Scientist: The target is Hcp, the type VI secretion system tube protein of Escherichia coli: MGNRWQSGHENEIFTFSLANSITNTGLGSQLQGITFCKLIDKSTPLLINSINNNEQLFMEFDFYRINRFGRWEKYYYIQLRGAFLSAIHHQIIENQLDTETITVSYEFILCQHLIANTEFSYLVGTP

The starting nanobody, numbered sequentially along the chain like the target, is: QVQLVESGGGSVQAGGSLRLSCAASGYSVSDRDTAWFRQAPGKGDERVAVIYSRDGRTNYADSVKGRFTISQDNAKNTVYLQMNSLKPEDTALYYCASLSGPFAGIRAWNWGQGTQVTVSS

Modelled complex:
């Protein structure tokens, strides 16, 4: 029971430290796009290919934290529909981790705080 | 180009069953995770079932666990969703999605057009 679930969450948790920069770009000021930062890895050429092909995507971002009992919990969630990766910027600086910043445009966004059970959603171009 | 075409939707009475099909082209279903999502009016998309290409494991939303089964036929390059004991709250547009890449734990999916499922009481 535990290994199957922990293995999937373990990988998402590592990526979630990169996704925290997405929440710093703010939904109110970034209704036109989201930016996230991650380590350069095997996915980087695939991301460039997605940008080059203007690939339409459905994207999900899961955010985890350690709760007061020392267990990982999913507490925040972002879902993008009609999403396109629009830019990638590499940051390769001596004595720092090699990172990249990806910009995402979207037609629909849903944000949920899963512990507080609150949410926001928006379809771009609606009144 | 990756394409996903859903079929098998329709109207059914509560307690009934439907089997949805997702025909994939442009890639092999054995190479990517596949999920079924549903969208009800006024709600965001809910991931109801996933089959992982790595090991064939499945995962389900609590709302459908025990009633829905995701499966895969590699020879037909098709993924199925068997839906049993359907309830009116299962009414939604159902679509399949193919994981286009594991971007450092961020999930990005190619998606189909969807097939409507309507459950009447």
């Amino acid at each position: 029971m535990g290994n199957r679930w922990q293995s999937g969450h373990e990988n998402e948790i590592f990526t979630f430290s990169l996704a925290n920069s997405i929440t710093n770009t703010g939904l109110g000021s970034q209704l036109q796009g989201i930016t996230f930062c991650k380590l350069i890895d095997k996915s980087t050429p695939l991301l460039i290919n997605s940008i080059n092909n203007n690939e339409q995507l459905f994207m999900e971002f899961d955010f985890y934290r350690i709760n007061r009992f020392g267990r990982w919990e999913k507490y925040y969630y972002i879902q993008l529909r009609g999403a396109f990766l629009s830019a990638i910027h590499h940051q390769i600086i001596e004595n720092q981790l090699d990172t990249e910043t990806i910009t995402v445009s979207y037609e629909f966004i849903l944000c949920q705080h899963l512990i507080a059970n609150t949410e926001f959603s928006y379809l771009v171009g609606t009144p | 180009q990756v394409q996903l075409v859903e079929s098998g939707g329709g109207s059914v009475q509560a307690g009934g069953s439907l089997r949805l099909s997702c025909a994939a082209s442009g890639y092999s279903v054995s190479d990517r995770d596949t999920a079924w999502f549903r969208q009800a009016p006024g709600k965001g998309d809910e991931r109801v079932a996933v089959i992982y290409s790595r090991d064939g494991r499945t995962n389900y939303a609590d709302s459908v666990k025990g009633r829905f089964t995701i499966s895969q036929d590699n020879a037909k390059n098709t993924v199925y969703l068997q839906m049993n004991s359907l309830k009116p709250e299962d009414t939604a547009l159902y679509y399949c999605a193919s994981l286009s890449g594991p971007f450092a734990g961020i999930r990005a999916w190619n998606w189909g057009q969807g097939t409507q499922v309507t459950v009447s009481s």

All structures and binding effects here come from computation rather than measurement.

Does the R107→K + N110→Y variant bind less well than the starting design? In CDR3, R107 forms salt bridges with target E60 and D62, while N110 hydrogen-bonds to target E55.

Colleague: Yes, it is predicted to bind less well, and no reliable pose emerges. Lysine keeps the charge but lacks arginine's broad hydrogen-bonding head, and tyrosine is much bulkier than asparagine. Either could matter.

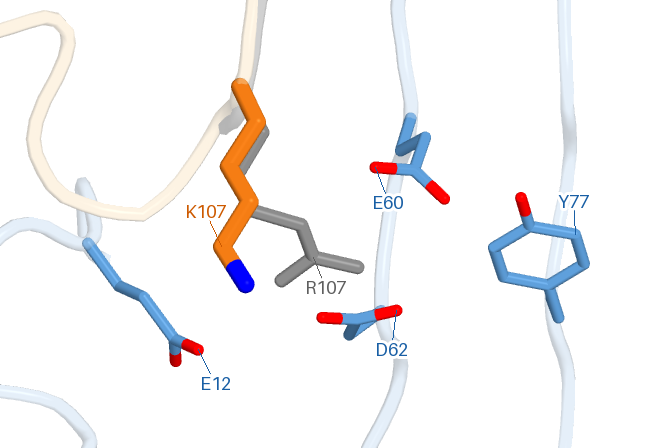
R107→K near target E60 and D62, with the old side chain gray, the new one orange and target residues blue. Dashes in these pictures mark polar contacts in a single prediction; the text follows the consensus of the predictions, so the two can differ.

Scientist: Does P102→F + F103→W + A108→D weaken or strengthen the grip? These CDR3 residues respectively graze target S43, rest on L47 and contact M59.

Colleague: It weakens the predicted grip and leaves the pose uncertain. Aspartate may be unwelcome against greasy methionine, but the three effects can't be separated.

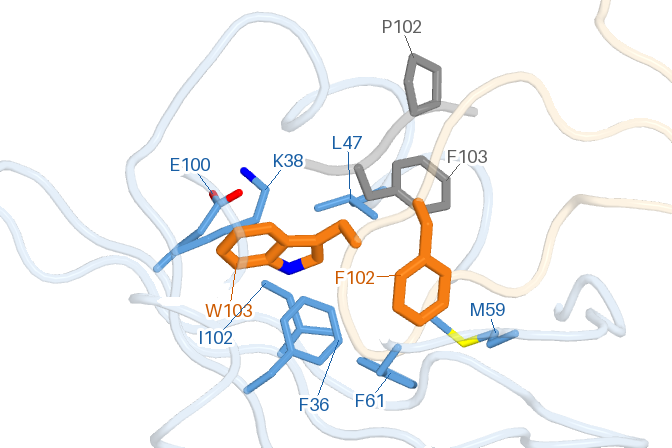
F103→W and P102→F, overlaid on the earlier pose, near target F36, K38 and L47.

Scientist: I106 nestles against target F36 and F61. True or false: I106→R would favor binding.

Colleague: False; it is expected to disfavor binding, with no dependable pose. It probably forces a charge into a hydrophobic patch.

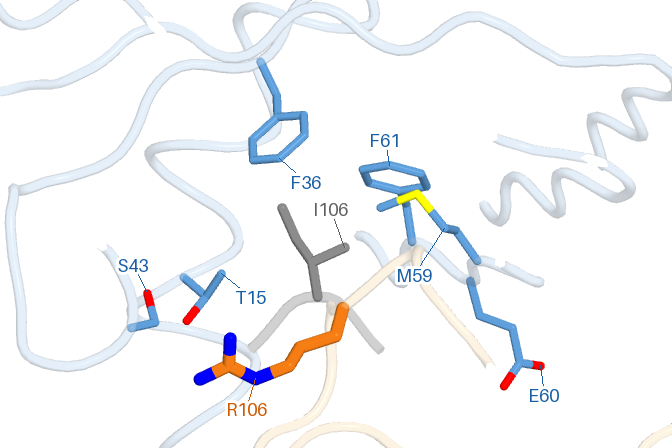
I106→R, overlaid on the earlier pose, near target F36 and F61.

Scientist: Any binding penalty from S100→P + P102→K + W109→Y? S100 brushes target E55 and L57, and P102 brushes S43. W109 lies on target F58, pairs with its backbone and hydrogen-bonds to E60.

Colleague: Yes, a predicted penalty, and the placement is unresolved. Proline might distort CDR3, though no mutation is isolated.

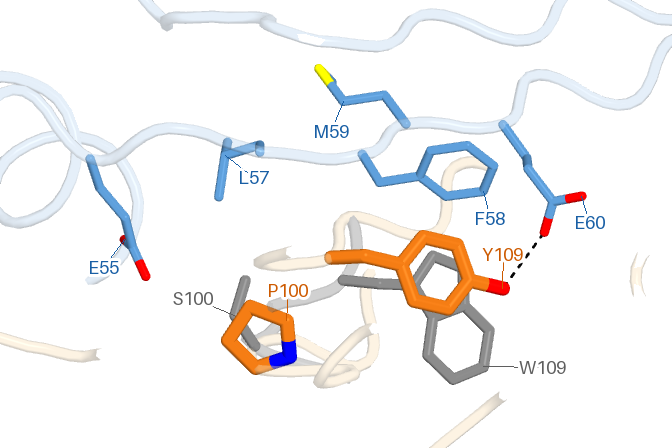
W109→Y and S100→P near target E55, L57, F58 and E60.

Scientist: Does S100→D + A104→L + W109→R bind less well? A104 touches target T15, and the other two sit as just described.

Colleague: Yes, less well in the prediction, again without a trustworthy pose. Losing the aromatic ring against target F58 is one possible cause.

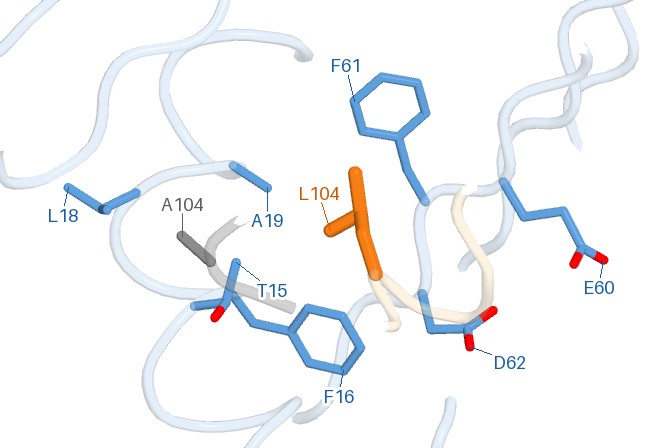
A104→L, overlaid on the earlier pose, near target T15 and F16.

Scientist: R57, in CDR2, lies near the similarly charged target R4, and W109 covers target F58. Does R57→S + W109→Y weaken or strengthen the grip?

Colleague: It weakens the computed grip, and no convincing pose appears. Removing a repulsion would normally help, so the contacts don't explain this. The starting design remains the current lead.

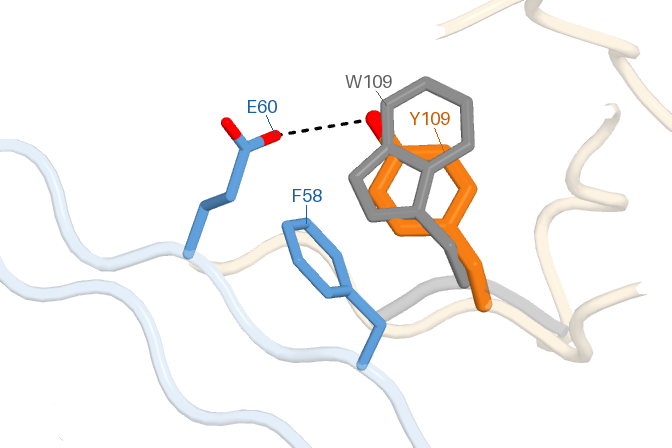
W109→Y beside target F58 and E60.

Scientist: True or false: P102→F alone, replacing that faint contact with target S43, would favor binding.

Colleague: True, as modelled, and it becomes the current lead. The pose shifts, F102 meets target Q6, and binder F103 gains contact with target F36. A larger side chain or a freer backbone may help the loop settle.

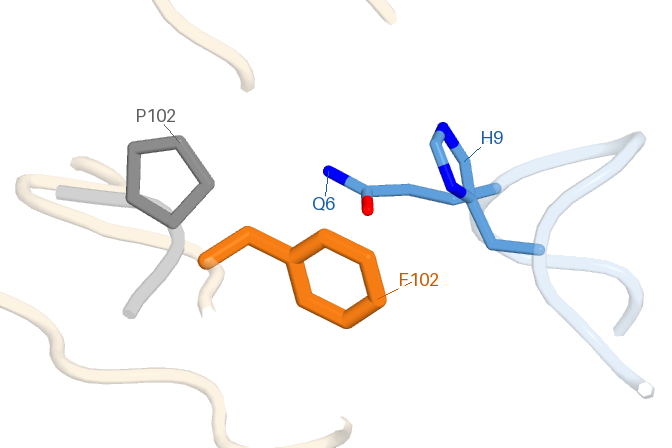
P102→F near target Q6 and H9.

Scientist: Any penalty from adding S100→L + F103→Q + A104→D? S100 still skims target E55 and L57. F103 now contacts target F36, K38, S43 and L47, and A104 touches K38.

Colleague: None; it's a predicted bonus, and all three carry forward. In a shifted pose, L100 joins target L46, L47 and L57. Q103 leans on target K38 and hydrogen-bonds to the L39 backbone, while D104 only grazes F16. Binder I106 also reaches target F16, and W111 reaches Q56. Filling the leucine cluster is a plausible reason, but the credit belongs to the set.

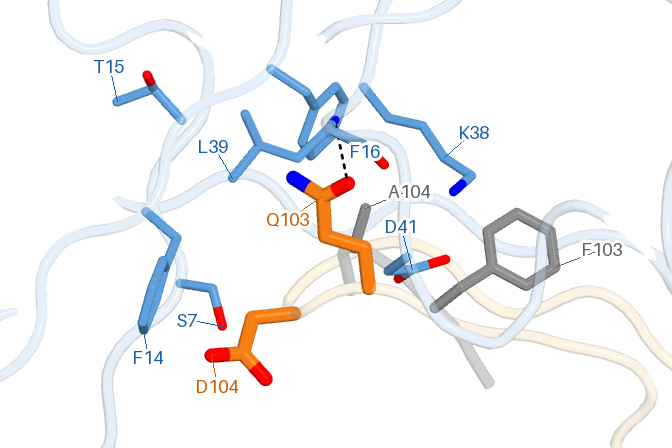
F103→Q and A104→D near target F16, K38 and L39.

Scientist: Does R107→Y bind less well than the current lead? The arginine still bridges to target E60 and D62.

Colleague: Yes, predicted binding falls. Tyrosine keeps the backbone hydrogen bond and packing with target E60, but both salt bridges vanish, and binder W111 loses target Q56. The acidic pair seems to need a charged partner.

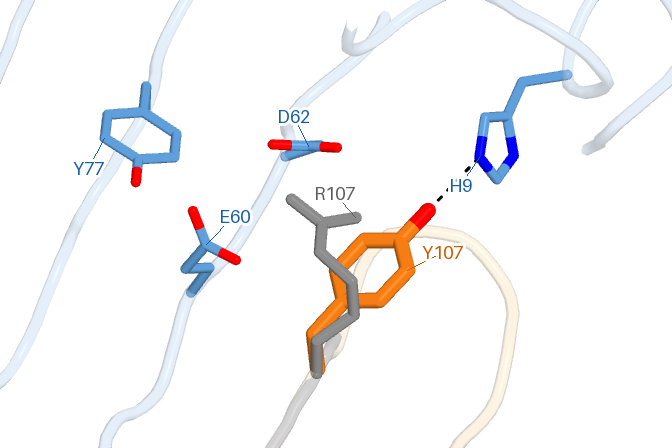
R107→Y near target E60 and D62.

Scientist: Does G101→A + W109→Y weaken or strengthen the grip? G101 hardly reaches target S43, and W109 still engages F58 and E60.

Colleague: It greatly strengthens the predicted grip, giving a new current lead. The pose shifts and A101 settles against target L47. Y109 preserves the tryptophan's interactions and adds packing on target E60. Alanine may steady the loop while covering more hydrophobic surface. W109→Y also appeared in two weaker variants, so any benefit from it may depend on its surroundings.

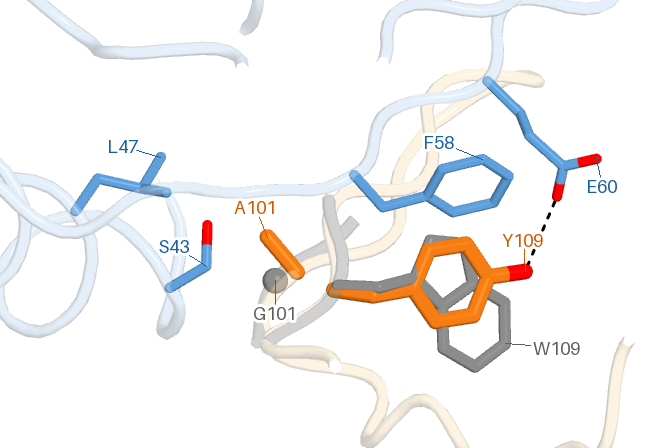
W109→Y and G101→A near target L47, F58 and E60.

Scientist: True or false: S28→T + T34→S in CDR1, plus S53→P in CDR2, would favor binding. None of these positions has a lasting target contact.

Colleague: False; computed binding is about the same, so the current lead stays. The new residues remain off the interface, which likely explains it, although framework D45 picks up contact with target F58.

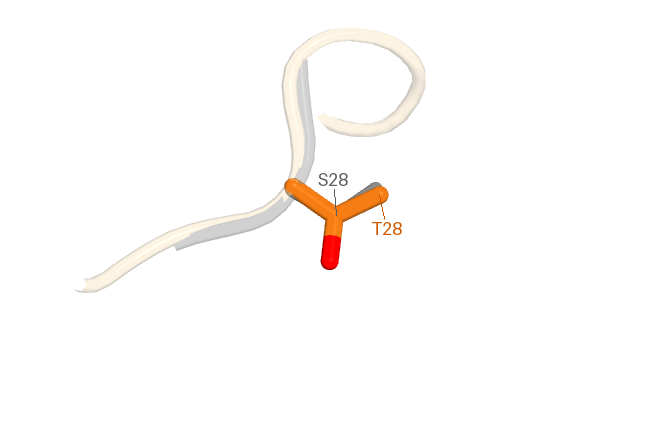
S28→T, with no target residue close enough to draw.

Scientist: Any penalty from T34→S alone, at that same noncontacting position?

Colleague: None predicted, and no bonus either, so it isn't kept. Serine makes no steady contact, and binder D45 again touches target F58 to little effect.

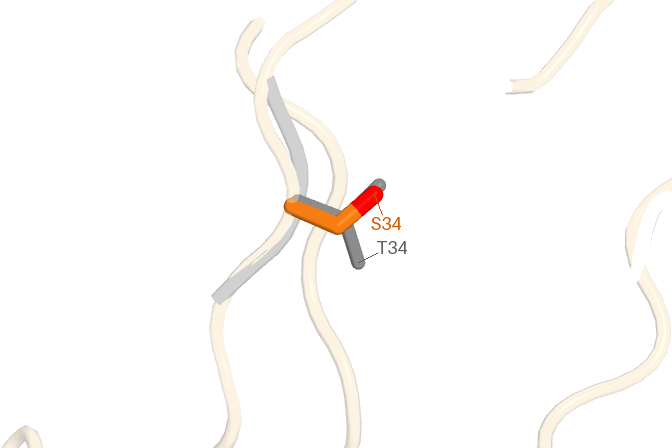
T34→S, with no target residue within drawing range.

Scientist: Does R107→D, at the residue bridging target E60 and D62, bind less well?

Colleague: Yes, far less well by prediction. The backbone bond survives, but aspartate faces two negative charges, and repulsion probably drives the loss. The pose moves: binder Q103 gains target K38 but loses its hydrogen bond to D41, while binder Y109 and D45 lose packing on target E60 and Q79.

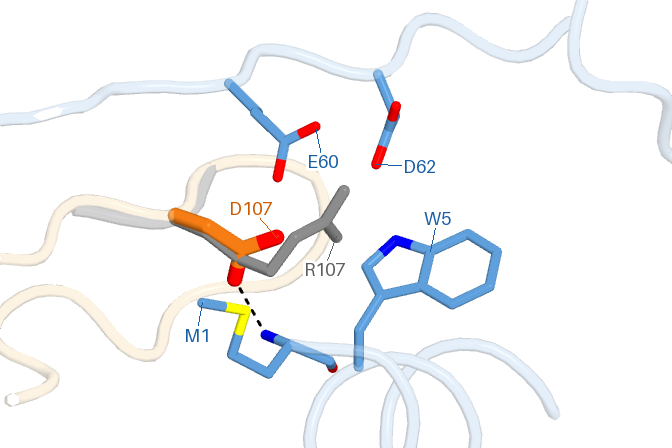
R107→D near target E60 and D62.

Scientist: F102 now only brushes target R4, H9 and D41. Does F102→I weaken or strengthen the grip?

Colleague: Neither; the modelled grip is essentially unchanged, and F102 stays. Isoleucine just grazes target D41, while framework Q39 gains a hydrogen bond to target R81. The ring itself seems dispensable in this pose.

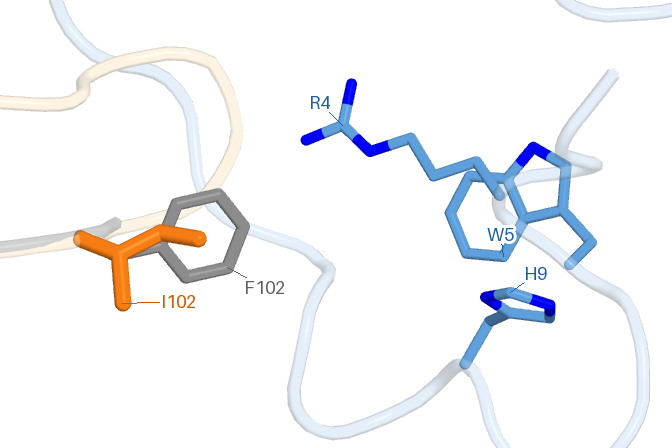
F102→I near target R4, W5 and H9.

Scientist: G105 makes a backbone hydrogen bond with target D62. True or false: G105→K would favor binding.

Colleague: False; it is predicted to disfavor binding strongly. Yet the backbone bond remains, lysine lies against target D62 and Y64, and binder Q103 gains target K38. Those contacts don't account for the drop. Perhaps the loop needs a backbone shape that glycine adopts more easily.

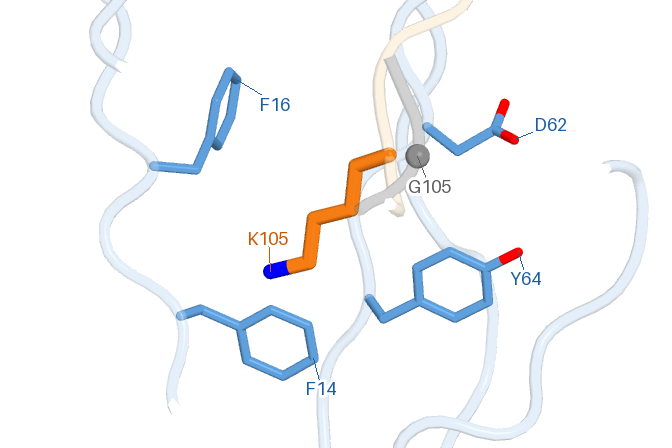
G105→K near target D62 and Y64.

Scientist: Which design comes out best overall?

Colleague: The one carrying S100→L + G101→A + P102→F + F103→Q + A104→D + W109→Y, predicted to bind far better than the start, with a confidently modelled interface: QVQLVESGGGSVQAGGSLRLSCAASGYSVSDRDTAWFRQAPGKGDERVAVIYSRDGRTNYADSVKGRFTISQDNAKNTVYLQMNSLKPEDTALYYCASLLAFQDGIRAYNWGQGTQVTVSS

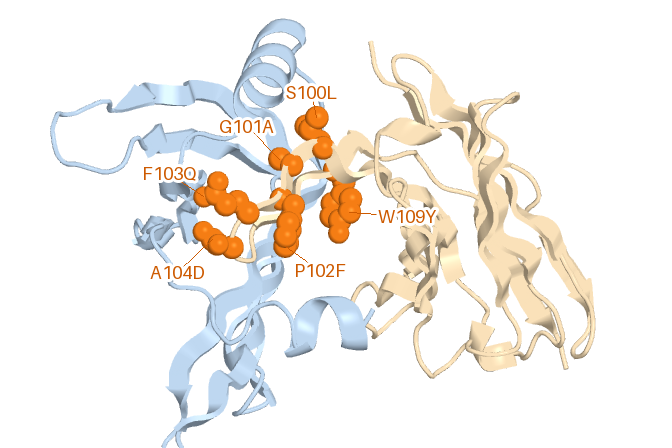
The final complex, with the target pale blue, the binder pale orange and side chains that differ from the start as orange spheres.

Scientist: What does this target want from a binder?

Colleague: The predictions favor a CDR3 that pairs its backbone with target F58, E60 and D62, through binder positions 109, 107 and 105. They favor glycine at 105, arginine at 107 facing the acidic pair, and an aromatic at 109 over target F58.

Hydrophobic side chains suit the neighboring patches: binder L100 and A101 at the target's leucine cluster, I106 against F16, F36 and F61, and A108 on M59. Binder Q103 and N110 add hydrogen bonds. The framework contributes too, with F37 and W111 on target F58, and salt bridges from D45 to target R81 and R47 to target E60.

Position 102 accepts phenylalanine or isoleucine, and the noncontacting mutations tried change little. The predictions argue against arginine at 106, lysine at 105, and losing the positive charge at 107, above all reversing it.